User: The target is a DUF982 domain-containing protein from Rhizobiaceae.

Target sequence: MHVHSWKPAVEIEIGLGKYRHIATVEDAARQLLGDWPSSGKAFVRAQQACLDAIEEKASTDRARKAFIDACREADIFVRN

Starting nanobody, numbered sequentially: QVQLQESGGGLEQPGGSLRLSCATSGVIGEIILTGWYRQAPGKQRELVATFRKSGKTNYADFVEGRFTISRDNAKNTVYLQMNGLRPEDTAVYYCHALVQPPNSPDLSVYWGQGTQVTVSS

Co-folded model of the target and the binder:
Amino acid sequence: MHVHSWKPAVEIEIGLGKYRHIATVEDAARQLLGDWPSSGKAFVRAQQACLDAIEEKASTDRARKAFIDACREADIFVRN
Amino acid sequence: QVQLQESGGGLEQPGGSLRLSCATSGVIGEIILTGWYRQAPGKQRELVATFRKSGKTNYADFVEGRFTISRDNAKNTVYLQMNGLRPEDTAVYYCHALVQPPNSPDLSVYWGQGTQVTVSS
């Protein structure tokens, strides 16, 4: 029904010069739970933060920050 | 109606083992993740292990190789084999699932009722 949007979108590199536009908690969760290349502490925090945001127990901004941290942990480039 | 049916909790001694089960039914759409969280009294719920649609698994650091998550697709059941139990593993363990409904950008979150695991000191 409704997704949990955040601003600004997070743009993650998926190939040389190619980016994916991640503007919702649900899209971020799908990235983390697909072929995500790492499973360290930032990944675990991002997974939990996204879940909390989907359940409206915490802000979408917290999930956004946690997702960016997980990208950095996984060496996925984020363009501003 | 999606239902998550948990079983397998109980009382164990340090170093003992338990196997938790979570059977899923009633899913319309695609299960993206099934997994286990735990919550001890006075603490926040924390991730234990997940089994992703891709078949990849991940574990929290505190697991330290002692737990193994697995899935039996024919039974739509996910297991958590818990070995080397410690008193600090005492918590309510919750099965959970994330489901992608068909033709929707939403994700639906489902939780089991929880099963108590108690490891004596």

Reply: All structures and binding outcomes here are computer predictions, not measurements.

User: What does N58E do in the nanobody's CDR2?

Reply: Predicted affinity falls sharply. N58 rests against target F43, whereas the variant has no reliable docked position. A negative charge may be unwelcome beside that aromatic ring.

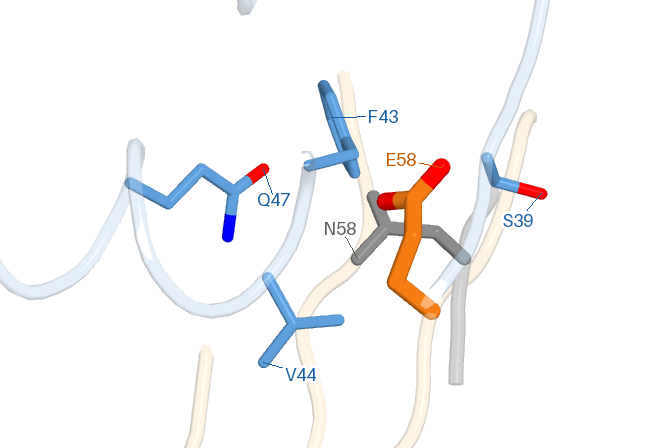
N58E near target F43 and V44, with the old side chain gray, the new one orange and target residues blue. Here and below, any dashes link polar atoms that lie close in one sampled model; the text goes by what most predictions agree on, which may be fewer bonds.

User: And Y59R, next door?

Reply: Predicted affinity is essentially unchanged. Y59 has no stable target contact, and arginine only grazes target V44, so the starting design stays.

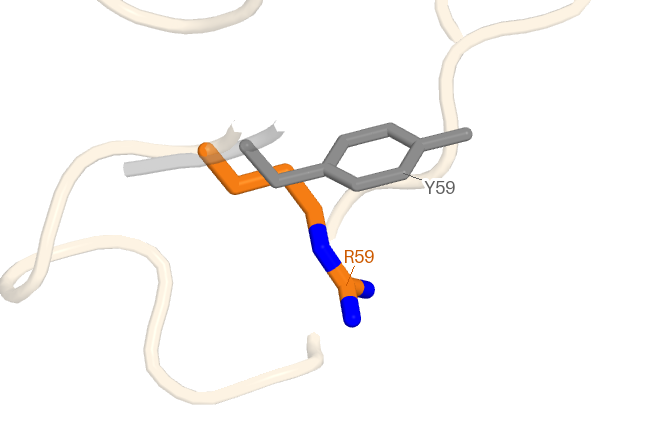
Y59R, with no target residue close enough to draw.

User: What about R52K, also in CDR2?

Reply: The modelled interface deteriorates badly. R52 hydrogen-bonds to the backbone of target L32 and lies against target L33. With lysine, no convincing complex emerges, so keeping the positive charge is not enough.

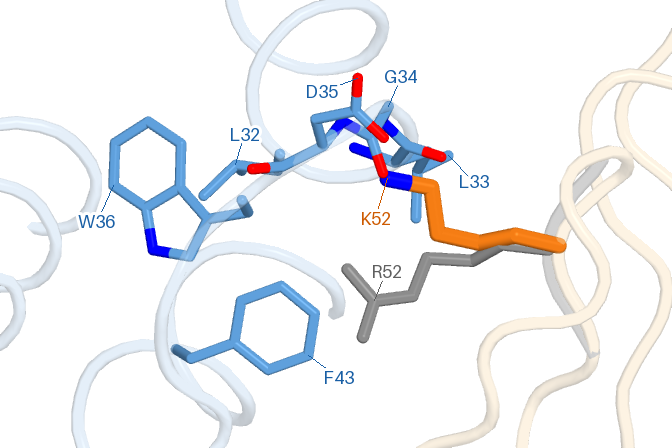
R52K overlaid on the earlier pose, near target L32, L33 and D35.

User: How does D106F/V109I fare in CDR3?

Reply: Predicted affinity holds steady, and neither swap is kept. Phenylalanine gives up aspartate's hydrogen bond to the backbone of target M1 but spreads across M1, H2 and V3. Isoleucine meets target L51, I54 and E55, just as valine does. Gains and losses may cancel.

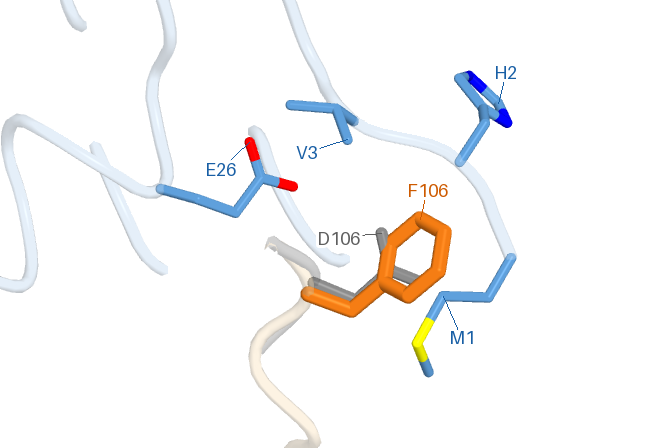
D106F beside target M1, H2 and V3.

User: What happens with E30R/P101S, in CDR1 and CDR3?

Reply: This pair is expected to reduce affinity greatly. Neither original residue touches the target consistently, yet the variant cannot be placed with confidence. The contacts don't explain this or single out either swap.

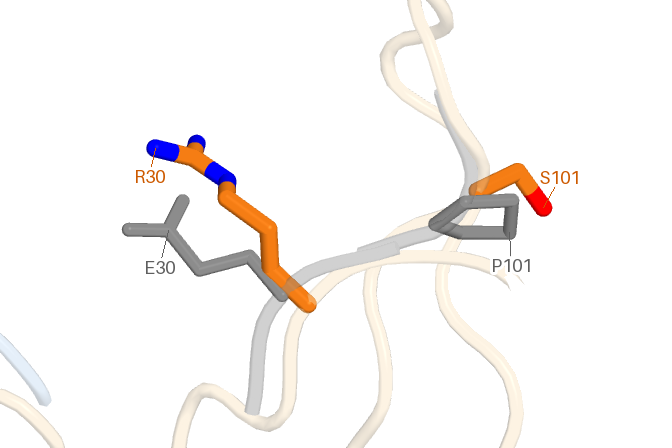
E30R/P101S, with no target residue near enough to show.

User: What about L107Y in CDR3?

Reply: Predicted affinity is far lower. L107 nestles against E26 and I54 on the target's helices, and tyrosine leaves the docking uncertain. Its ring may fit poorly where a compact, branched side chain sits.

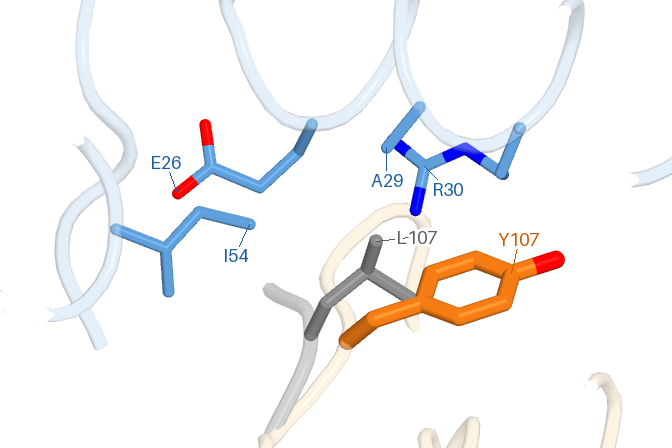
L107Y overlaid on the earlier pose, near target E26 and I54.

User: And Q100D/L107W, in the same loop?

Reply: The modelled interface deteriorates severely, with no dependable binding arrangement. The swaps replace both Q100, which hydrogen-bonds to target R30, and the leucine against target I54. Tryptophan's bulk could be responsible, but aspartate's effect cannot be separated from it.

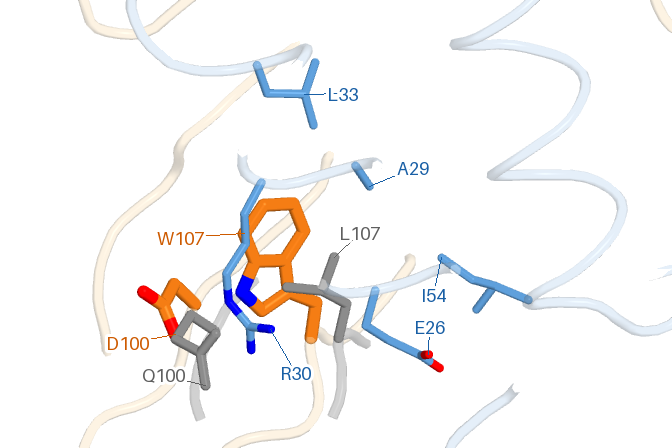
Q100D/L107W near target E26, R30 and I54.

User: What does L107N do?

Reply: Predicted affinity falls steeply, and the docking is again unresolved. Asparagine is close to leucine in size but polar, which suggests that the site by target I54 needs hydrophobic character as well as fit.

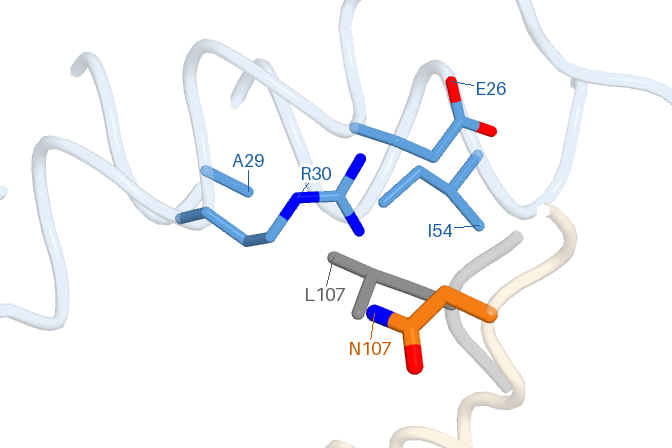
L107N overlaid on the earlier pose, beside target E26 and I54.

User: How about Y59Q in CDR2?

Reply: Predicted affinity hardly moves, so the swap is dropped. Unlike tyrosine, glutamine brushes target V44. In the framework, R45 loses its backbone hydrogen bond with target Q48, and L47 leaves target V44, at no evident net cost.

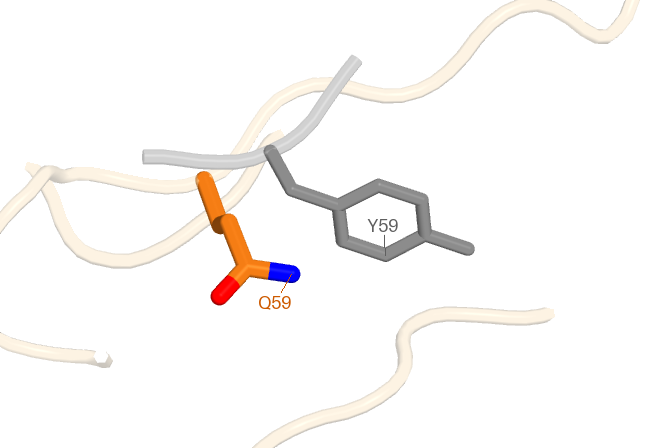
Y59Q, with no target residue within drawing range.

User: What comes of D106H/L107Q?

Reply: Much lower predicted affinity. The original residues touch target M1, E26 and I54, while the variant finds no trustworthy placement. Another polar replacement for L107 could account for that, though histidine's part is unknown.

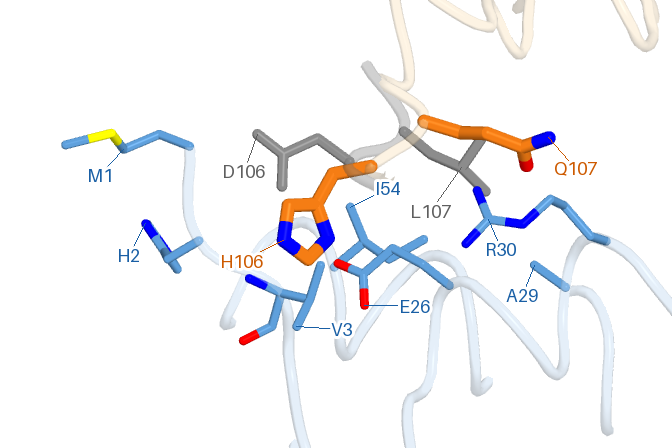
D106H/L107Q overlaid on the earlier pose, near target M1, E26 and I54.

User: And R52K/L107Q?

Reply: This is expected to reduce affinity drastically. It replaces the residues against target L33 and I54, and no clear complex forms in the model. R52K alone does as much, so this says little about glutamine.

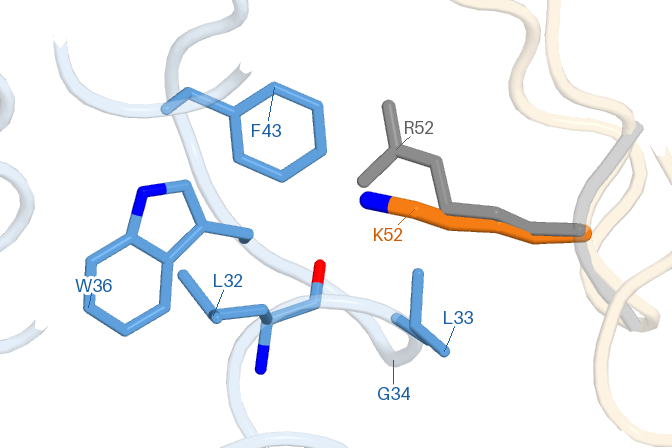
R52K overlaid on the earlier pose, beside target L32 and L33.

User: What about R52D/P101H?

Reply: Predicted affinity rises, making this the best design so far. D52 lacks arginine's hydrogen bond to target L32 and only skims target L33, while H101, like proline, has no steady partner. Elsewhere, nanobody K56 gains contact with target F43, and nanobody L98 with target L51. Nanobody R45, D61 and W111 lose contacts with target Q48, K41 and L51, respectively.

The interface may be resettling, but neither swap can be credited alone. R52 is evidently replaceable here, so its lost hydrogen bond does not simply explain the lysine result.

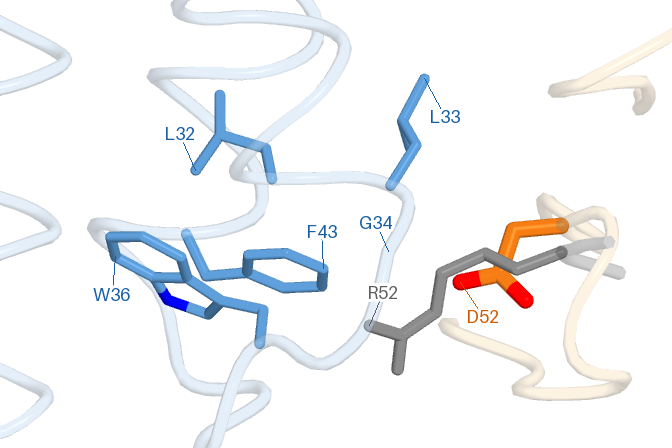
R52D near target L32, L33 and F43.

User: With that pair carried forward, what does D106L do?

Reply: The modelled interface improves, and the swap is kept. Aspartate now touches only target M1, whereas leucine covers M1, H2 and V3, although framework Y37 loses contact with target L51. A nonpolar side chain plausibly suits the target's greasy N-terminus. Phenylalanine reaches the same residues without a gain, but in a different background and alongside V109I.

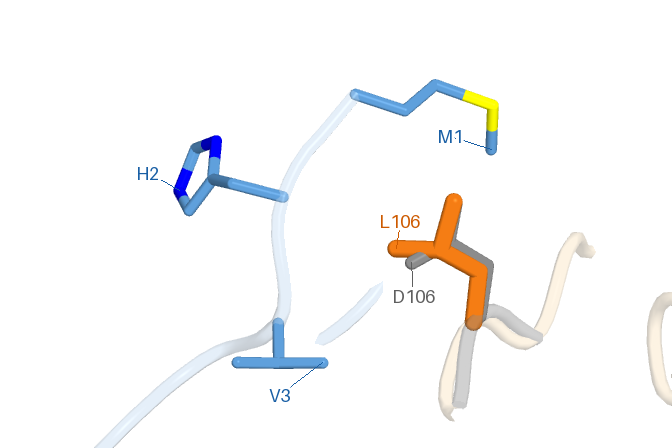
D106L beside target M1, H2 and V3.

User: And adding I32L in CDR1?

Reply: It is expected to enhance affinity, giving a new best design so far. Both side chains lie against target L33, so the contacts don't explain the gain. Leucine's different branching may fit more comfortably.

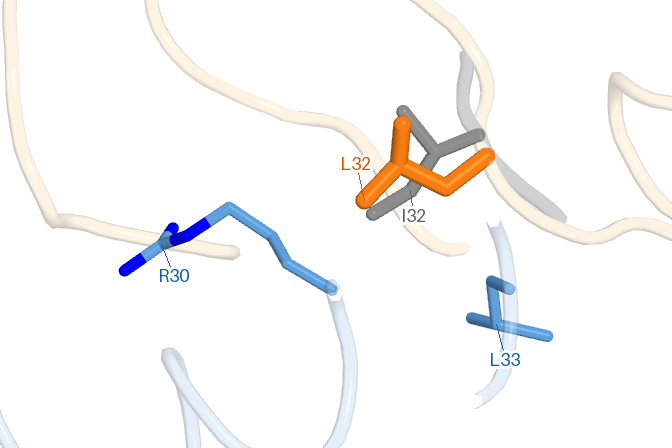
I32L near target R30 and L33.

User: What does Q100Y do to that design?

Reply: Predicted affinity is markedly lower. Tyrosine leans on target R30 without making glutamine's hydrogen bond, and nanobody H101 loses the contact it has by now with target M1. The polar link seems to matter more than a ring's added surface.

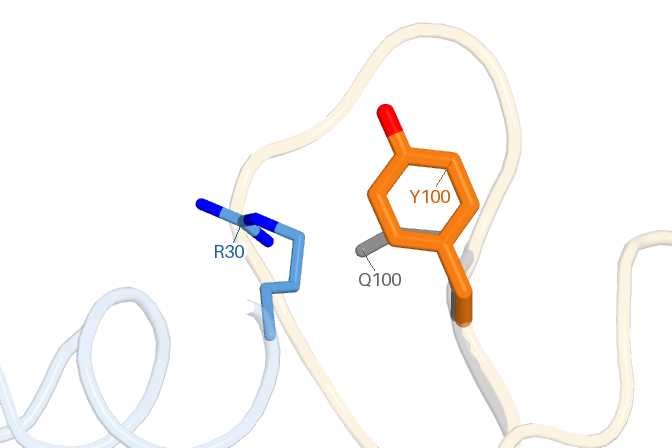
Q100Y beside target R30.

User: How about K56V in CDR2?

Reply: Predicted affinity stays about level, and lysine is retained. K56 hydrogen-bonds to the backbone of target W36 and S38 and touches S39 and F43, while valine makes no lasting contact. Nanobody R45 gains salt bridges with target D52 and E55, which may compensate.

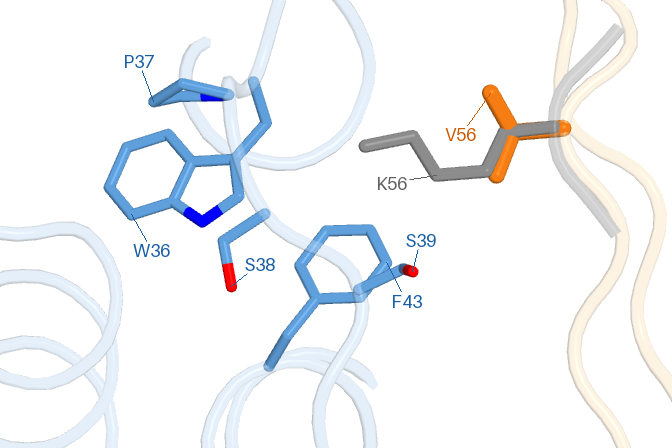
K56V near target W36, S38, S39 and F43.

User: And L32R in CDR1?

Reply: The modelled interface deteriorates substantially. Leucine sits against target L33, whereas arginine merely grazes target R30, L33 and G34. Framework L47 also loses contact with target Q48. A positive charge probably suits neither the hydrophobic L33 nor the like-charged R30.

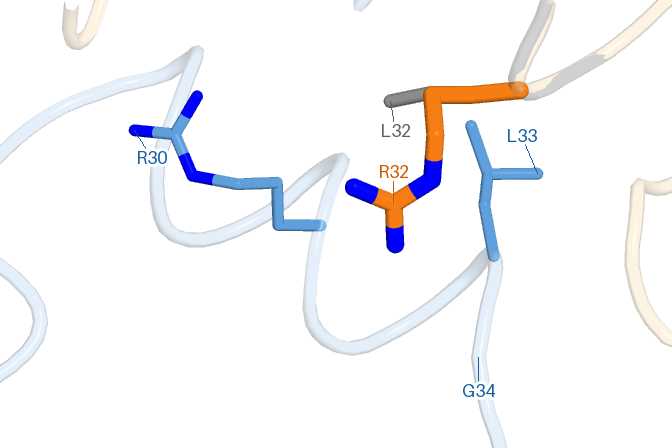
L32R near target R30, L33 and G34.

User: Which design is best overall?

Reply: The one carrying I32L/R52D/P101H/D106L. Its predicted affinity is far higher than the starting design's, and its interface is modelled with confidence.

Final sequence: QVQLQESGGGLEQPGGSLRLSCATSGVIGEILLTGWYRQAPGKQRELVATFDKSGKTNYADFVEGRFTISRDNAKNTVYLQMNGLRPEDTAVYYCHALVQHPNSPLLSVYWGQGTQVTVSS

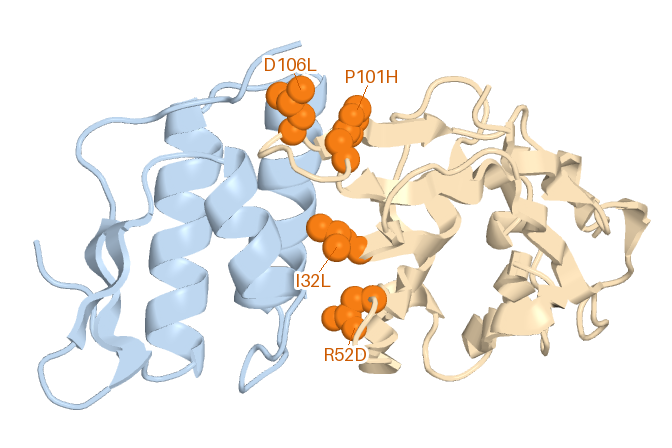
The final complex, with the target pale blue, the nanobody pale orange and side chains that differ from the start as orange spheres.

User: What does this target want from a binder?

Reply: The predictions favor medium-sized hydrophobic side chains: leucine at nanobody position 32 against target L33, at 106 over the target's N-terminus, and at 107 against target E26 and I54. They also favor glutamine at 100, hydrogen-bonding to target R30, and asparagine over glutamate at 58. D52 and H101 are supported only as a pair.

Nanobody L33, L98, V109 and W111 cover the target's helical surface around L33, L51, I54 and E55, though none is tested alone. Positions 56 and 59 tolerate the swaps tried.

The predictions argue against aromatic or polar replacements at nanobody position 107, arginine at 32, tyrosine at 100, lysine at 52 and the E30R/P101S pair.